# Redesigning a minibinder against NusG

The target was the transcription termination/antitermination protein NusG from Alphaproteobacteria.

Target sequence: MMREGLVHELSEREERAWQKSRKVREMVCWLRDQAAAQDDEMFWYVVRTKKPNADSVADVVREQGITVYCPTEKVVKRLPRKRIKVAVESPLYSRYFFVRLVKFEAAWLGLMTFDGVDCLLGNGETPQPIPERFIAKIQSGCSGELVDKSKLFLAGDRAVVTLGPFASLEGIVSKDEGSGHEVDIEIDIFGRMTPCRIGIDHLTKLA

Starting binder: NIFAELIKSGDPERAGKAIVKLMLDEGKDKEIFREFFRELRKSGLSSRTIRKYSRAFVDALKEELEQ

Modelled complex:
């Protein structure tokens, strides 16, 4: 078997390269374990991602056993080809999520070993912890209500009238927005759907 | 002291690669890591400069993983 002699020599060089690579992986794993470490005194930090994919990076970091908070909101998106509204979870901050770490350089470096992590935010050069109340404020501000961020009124959209004699009444947009200073809308007036035309400046979308 | 000499060179990328190489060659990787960062904290360098060394070290580790 002529391949065995060549394979044996390459196998020895490949073995040394594999052992070197294994040692590097062990060091990376050790650093990541330091980021997962638990202590009596732990702090929140902001992680910036290299791309606007904070939720994906946060999931990978969380799988390592690191305490992660990636705030999301429910967002209604329209699929342009189908004119269908779908509810999706979208990260509140496209490039940021939060981690709870011990205040230790190896833990900070452990975070930086993950693909997609750019840095931990800080006051200049050192990662800066953020107050617990900041996290709590974000959590309290994240309602379960769907938010429609499009500005275009389309048939089937829920809206509330903000000015005029119908202020506070809710309606359903009856036609897609055309050239667009007014919207055709059916408003619920004491249980009766009533067709109206209302200026777009006097309507606010509901999710 | 090799750690002090690497820091004196003023080249974070070179220092990071050298520390990773030393860790791979000697098999005392956690001890070498701790000693290098102890010297770095003692160095009198700014936090900004120390962070450049930290990033260079992580980049060198990740570069070795690609091999």
């Amino acid at each position: 078997m002529m391949r065995e002699g060549l394979v044996h020599e390459l196998s020895e060089r490949e073995e040394r390269a594999w052992q070197k690579s294994r040692k590097v992986r062990e060091m990376v794993c050790w650093l990541r374990d330091q980021a997962a470490a638990q202590d009596d005194e732990m702090f929140w930090y902001v992680v910036r991602t290299k791309k606007p994919n904070a939720d994906s990076v946060a999931d990978v970091v969380r799988e390592q056993g690191i305490t992660v908070y990636c705030p999301t909101e429910k967002v209604v998106k329209r699929l342009p080809r189908k004119r269908i509204k779908v509810a999706v979870e979208s990260p509140l901050y496209s490039r940021y999520f939060f981690v709870r770490l011990v205040k230790f350089e190896a833990a900070w470096l452990g975070l930086m070993t993950f693909d997609g992590v750019d840095c931990l935010l800080g006051n200049g050069e050192t990662p800066q912890p953020i107050p617990e109340r900041f996290i709590a404020k974000i959590q309290s501000g994240c309602s379960g209500e769907l938010v429609d961020k499009s500005k275009l009124f389309l048939a089937g959209d829920r809206a509330v009238v903000t000015l005029g004699p119908f202020a506070s009444l809710e309606g359903i947009v009856s036609k897609d927005e055309g050239s667009g200073h007014e919207v055709d809308i059916e408003i619920d007036i004491f249980g009766r759907m009533t067709p109206c035309r209302i200026g777009i400046d006097h309507l606010t979308k509901l999710a | 002291n090799i750690f002090a000499e690497l820091i004196k060179s003023g080249d974070p990328e070179r220092a990071g690669k050298a520390i990773v190489k030393l860790m791979l060659d000697e098999g005392k990787d956690k001890e070498i890591f701790r000693e290098f960062f102890r010297e770095l904290r003692k160095s009198g360098l700014s936090s900004r400069t120390i962070r450049k060394y930290s990033r260079a070290f992580v980049d060198a580790l990740k570069e070795e993983l690609e091999q």

All structures and binding effects described here were inferred by computation, and none was measured.

## Binder helices 3 and 4

Round 1 made two replacements in helix 3 of the binder, F33I and F37A. The modeled complex suggested that the pair left binding about where it was in the starting design. Neither version could be placed on the target with confidence, so there were no contacts to compare. A tie between two such designs said little about what either phenylalanine might do in a settled interface. The starting design remained the running best.

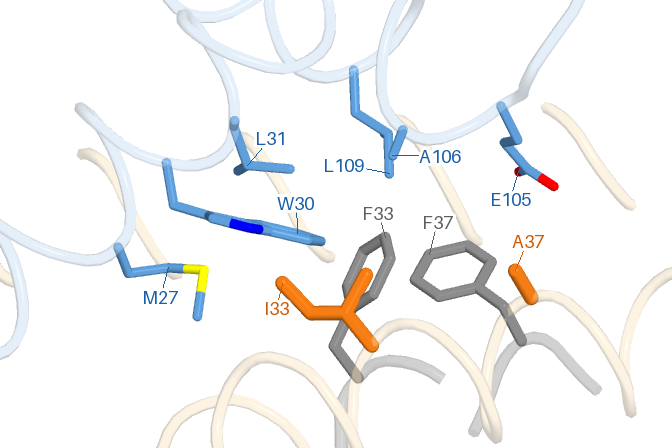
F33I and F37A near target Met27, Trp30, Leu31, Glu105 and Leu109, with old side chains in gray, new ones in orange and target residues in blue. In every panel, a dashed line is a polar contact in that particular model; some don't hold up in repeat predictions, and the text doesn't count them.

Round 2 combined F33L with R51K in helix 4. Going by the prediction, this probably left the binder holding the target about as tightly as before. Where the starting design had no reliable placement, binder Leu33 now lay against target Trp30, and binder Lys51 against target Glu125. Both replacements were conservative, one keeping a hydrophobic side chain and the other a positive charge, which may be why little changed. Neither was kept.

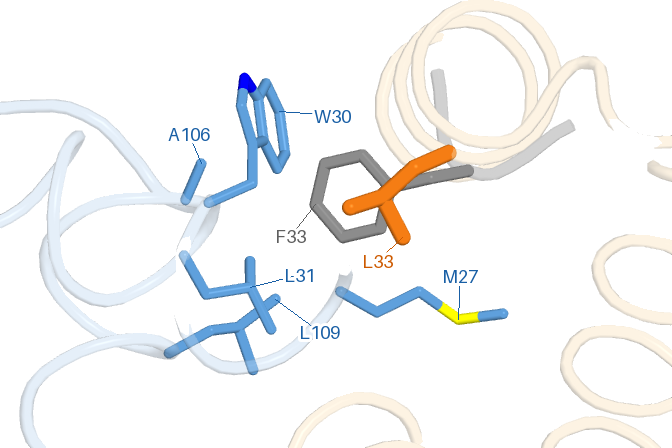
F33L with target Met27, Trp30, Leu31, Ala106 and Leu109.

Round 3 tried R51W alone. Predicted binding after this replacement was far better than that of the running best. With arginine there had been no dependable binding mode, whereas binder Trp51 settled among target Trp108, Leu109 and Met112 on a helix and Glu125, Thr126 and Pro127 on a loop. It also formed a hydrogen bond to the backbone of target Glu125.

Tryptophan offers a broad, rigid, mostly nonpolar ring system with an NH that can donate a hydrogen bond. That probably suited a site with hydrophobic side chains on one side and accessible loop backbone on the other, where a flexible, charged side chain would be costly to bury. R51W was carried forward.

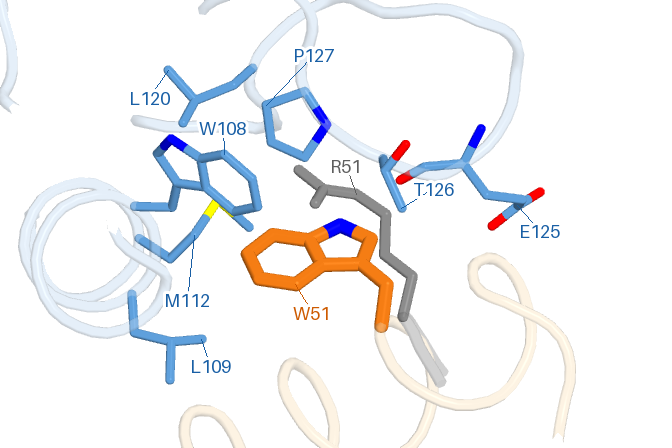
R51W with target Trp108, Leu109, Met112, Glu125, Thr126 and Pro127.

## Binder helix 2 and the target helix around Val24

Round 4 paired L24I in helix 2 with L61D in helix 4. Per the model, the pair probably impaired recognition of the target severely. Binder Leu24 had rested on target Lys23 and Val24, with a backbone hydrogen bond to that lysine, while binder Leu61 had covered target Val24, Met27 and Val28. After the replacements, the binder no longer had a reliable position on the target.

Aspartate is short and charged, and a nonpolar patch offers it nothing in return for the water it must shed. That made L61D a plausible cause, though this round could not separate the two replacements. The variant was dropped.

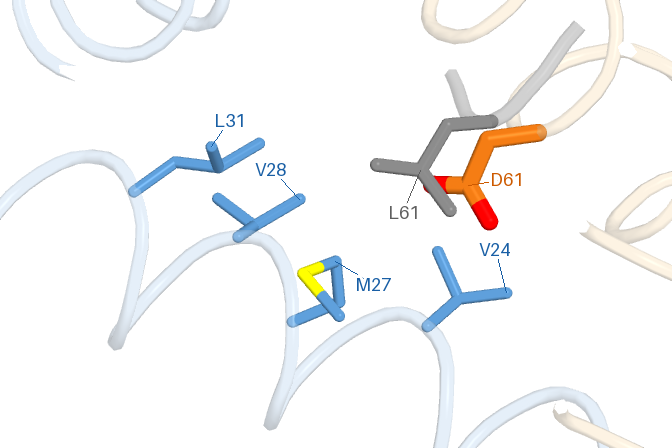
L61D with target Val24, Met27, Val28 and Leu31.

Round 5 tried L24I again, this time with K30R in helix 3. This variant was predicted to engage the target more strongly than the running best did. Binder Ile24 kept the contact with target Val24 and reached Lys20, giving up both the packing and the backbone hydrogen bond with target Lys23. Binder Arg30 lay against target Trp30, as the lysine had.

Arginine's flat guanidinium group often sits well on an aromatic ring, and isoleucine's branching may have fitted the target helix better, but either could have supplied the gain. Both were kept. Since Ile24 was tolerated here, suspicion for the previous round fell more heavily on binder Asp61.

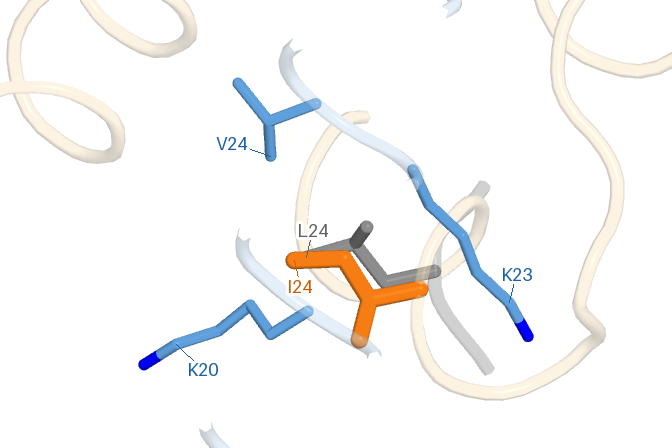
L24I with target Lys20, Lys23 and Val24.

Round 6 made the single replacement I24Y. The modeled complex suggested that it loosened binding greatly versus the running best. Binder Tyr24 touched target Lys20 and Lys23 but no longer Val24, and binder Asp29 lost its contact with target Met27. Leucine and isoleucine had both reached that valine, so the position seemed to favor a compact aliphatic side chain, with the long aromatic ring perhaps disturbing the fit nearby. Ile24 stayed in the binder.

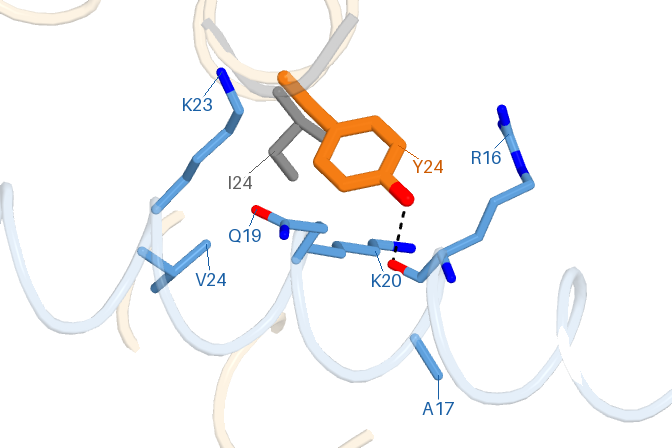
I24Y with target Arg16, Ala17, Gln19, Lys20, Lys23 and Val24.

## Around target Glu105 and along binder helix 4

Round 7 introduced F37Q in helix 3. In the prediction, this probably left the binder gripping the target more tightly. Binder Phe37 had pressed against target Glu105 and Leu109, whereas Gln37 only grazed them, so the amount of contact did not explain the gain. One possibility was that the nonpolar ring had screened the glutamate's carboxylate from water, and that an amide made a more compatible neighbor. F37Q joined the running best.

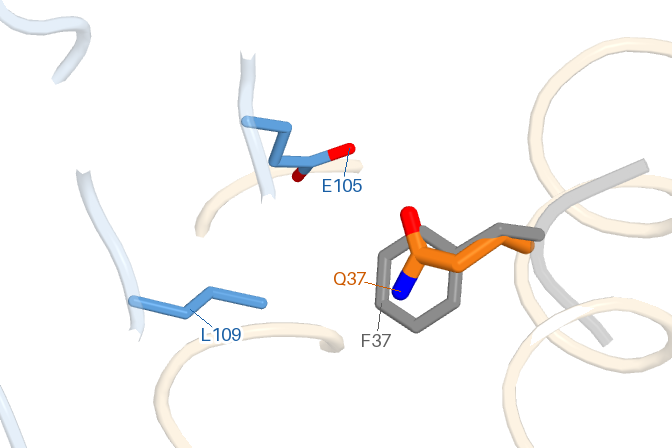
F37Q with target Glu105 and Leu109.

Round 8 changed two positions in helix 4, with W51H and L65W. Computed binding afterward was far worse than that of the running best. Binder His51 made hydrogen bonds to target Glu105 and the backbone of Glu125, and still touched Pro127, but it lost the tryptophan's contacts with target Trp108, Leu109, Met112 and Thr126. Binder Trp65 met target Val24 and Arg25, just as the leucine had, and binder Phe33 gained a contact with target Ala106.

The likeliest reading was that polar bonds from a small ring could not make up for the lost hydrophobic burial, although the extra bulk at binder position 65 might also have hurt. Both replacements were discarded.

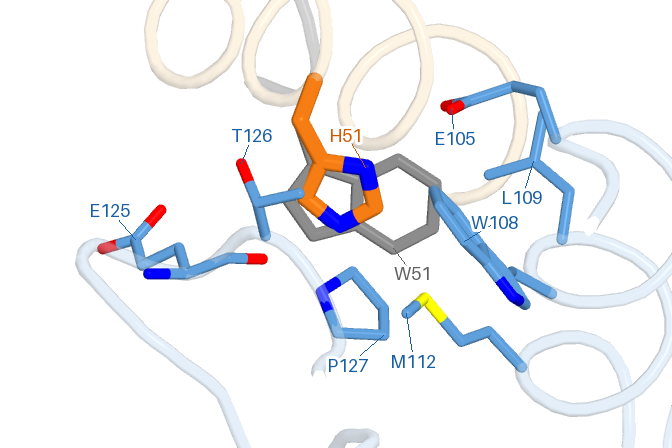
W51H with target Glu105, Trp108, Leu109, Met112, Glu125 and Pro127.

Round 9 tested F57R, also in helix 4. Per the model, it probably weakened recognition of the target. Binder Phe57 had leaned on target Met27, while Arg57 found no lasting partner on the target. Methionine's flexible, sulfur-containing side chain packs well against aromatic rings, and a charged arginine presumably preferred the solvent. The phenylalanine was retained.

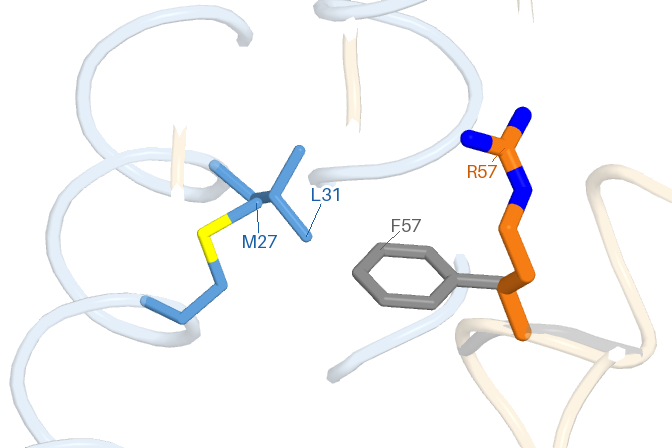
F57R with target Met27 and Leu31.

## Lysines on binder helices 1 and 3

Round 10 combined K8A in helix 1 with K42E in helix 3. In the calculation, this variant engaged the target more strongly than the running best did. Neither position had a persistent contact with the target before or after, so direct contacts did not explain the result. The pair made the binder's net charge more negative, and alanine favors helices, so long-range electrostatics or the stability of the fold might have contributed. Both replacements were carried forward.

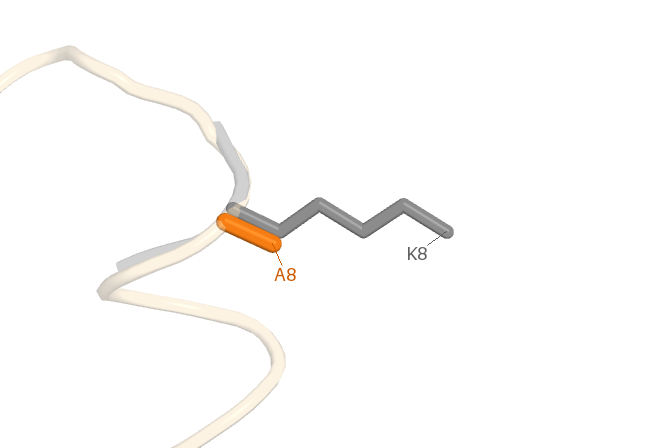
K8A, with no target residue near enough to be drawn.

## The patch around target Met27 and Trp30

Round 11 brought together R30Q and F57H. The modeled complex suggested that they loosened binding sharply compared with the running best. Binder Gln30 stayed against target Trp30 and added a hydrogen bond to it, but binder His57 lost the phenylalanine's hold on target Met27.

The effects spread along the interface. Binder Leu61 came away from target Val24 and Val28, and binder Gln37 lost a hydrogen bond to target Glu105 that was present in the running best by then. New contacts from the backbone of binder Ile24 to target Lys23, and from binder Phe33 to target Ala106, apparently did not compensate. The result fitted the earlier cost of replacing binder Phe57, though R30Q could have shared the blame. Neither was kept.

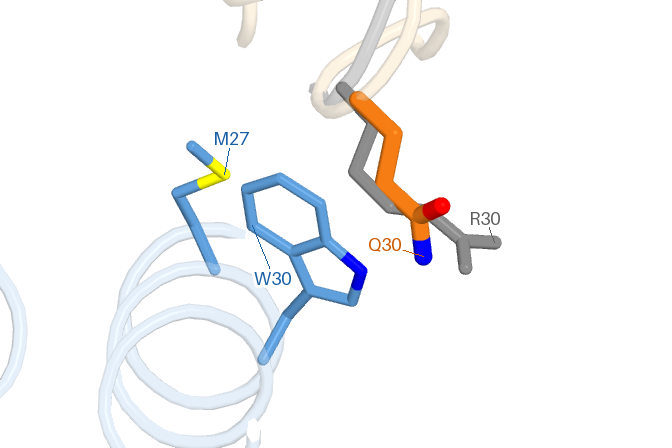
R30Q with target Met27 and Trp30.

Round 12 made the replacement F33A in helix 3. Judging by the prediction, it probably left the binder holding the target far less tightly. Binder Phe33 had touched target Met27, Trp30 and Leu31 on one helix and Leu109 on another, and with alanine the binder could not be placed reliably at all. The ring appeared to bridge the two target helices, filling a space that a methyl group could not. Unlike rounds 1 and 2, this round tested the position with an established interface to lose. Phe33 stayed.

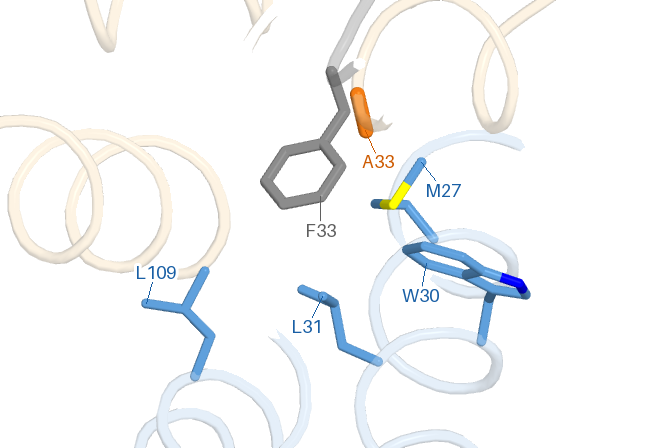
F33A with target Met27, Trp30, Leu31 and Leu109.

Round 13 paired G27W, in the loop before helix 3, with D29K in that helix. Expected binding after these replacements was far worse than that of the running best. Binder Gly27 had made a backbone hydrogen bond to target Lys23. Trp27 instead lay against target Lys23 and Glu26, and the backbone of binder Ile24 picked up a bond to that lysine. Binder Lys29 kept the aspartate's contact with target Met27 and also touched Glu26, removing a close approach of two negative charges.

On paper those contacts looked favorable, so they did not account for the loss. Glycine can adopt backbone angles that strain other residues, and the loop may have needed that freedom, but neither replacement was tested alone. Both were dropped.

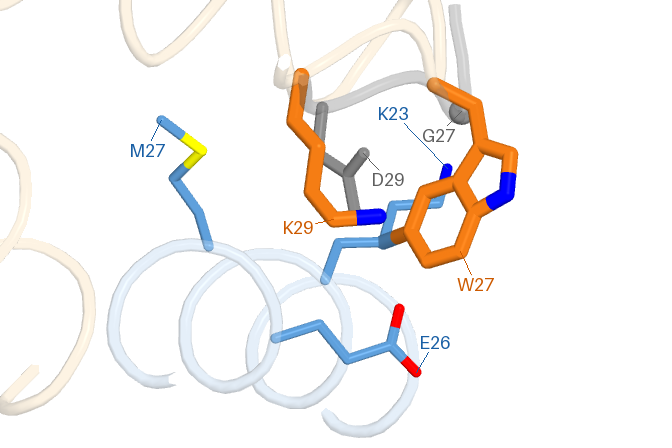
G27W and D29K with target Lys23, Glu26 and Met27.

Round 14 combined F33Q with I50K in helix 4. Per the model, the pair probably did serious harm to recognition of the target. Binder Gln33 reached only target Met27, losing Trp30, Leu31 and Leu109. Binder Ile50 had just brushed target Glu105, and Lys50 made no stable contact. Also gone were the hydrogen bond from binder Gln37 to target Glu105 and the contacts of binder Arg48 and Leu61 with target Glu125 and Val24, respectively.

Together with F33A, this suggested a need for hydrophobic bulk at binder position 33, although I50K may have added to the loss. The same phenylalanine-to-glutamine swap had helped at position 37, beside a glutamate, but here it faced nonpolar neighbors. The running best was unchanged.

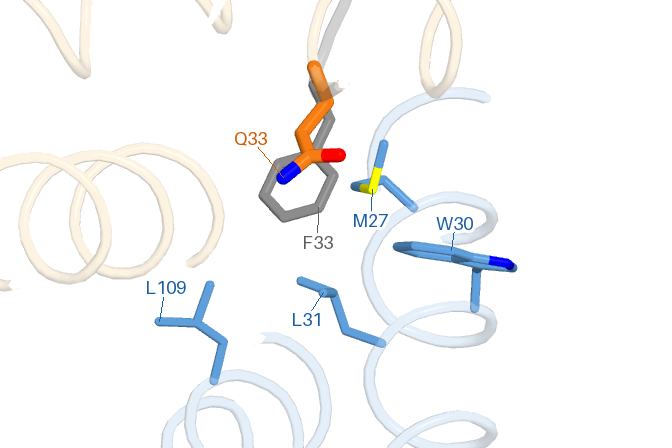
F33Q with target Met27, Trp30, Leu31 and Leu109.

Round 15 tried R30M with S54I in helix 4. This variant was computed to engage the target far less strongly than the running best did. Binder Met30 touched target Met27 as well as Trp30, while binder Ile54 stayed against target Leu109 but could not make the serine's hydrogen bond to Glu105. Binder Asp29, Phe33 and Val58 lost contact with target Met27, Leu109 and Thr113, respectively, although the backbone of binder Ile24 gained a bond to target Lys23.

A branched side chain in place of a small serine may have wedged the surfaces apart, and losing the arginine may have mattered too. Neither replacement was carried forward.

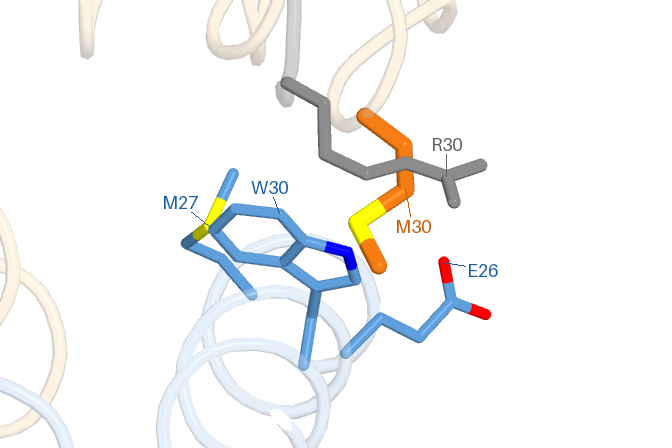
R30M with target Glu26, Met27 and Trp30.

## The whole interface

The best design overall came from round 10 and carried K8A, L24I, K30R, F37Q, K42E and R51W. It was predicted to bind far better than the starting design, with a confidently modeled interface.

Final binder: NIFAELIASGDPERAGKAIVKLMIDEGKDREIFREFQRELRESGLSSRTIWKYSRAFVDALKEELEQ

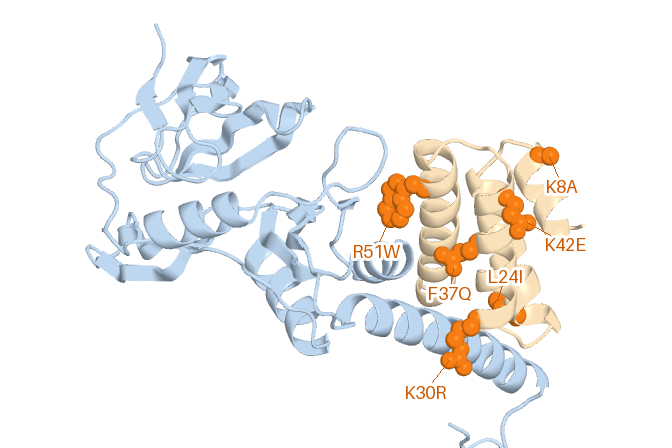
The final complex, with the target in pale blue, the binder in pale orange and the side chains that differ from the start as orange spheres.

For this target, the predictions favored two aromatic anchors on the binder: Trp51 between the target's Trp108, Leu109 and Met112 and its loop around Pro127, and Phe33 spanning target Met27, Trp30, Leu31 and Leu109. They also favored nonpolar cover along target Val24, Met27 and Val28, supplied by a compact aliphatic residue at binder position 24, phenylalanine at 57 and probably leucine at 61. Beside target Glu105, the preference appeared to be for neutral hydrogen-bonding groups, as in binder Gln37 and Ser54. Binder Arg30 on target Trp30 and Gly27 in the binder's loop looked worth keeping, though they, like Ser54 and Leu61, were only tested in paired replacements.

The predictions argued against shrinking either anchor, putting tyrosine at binder position 24, or placing charged side chains at 57 or probably 61. They also hinted that hydrophobic bulk next to target Glu105 was best avoided, and that extra hydrogen bonds would not make up for lost nonpolar packing.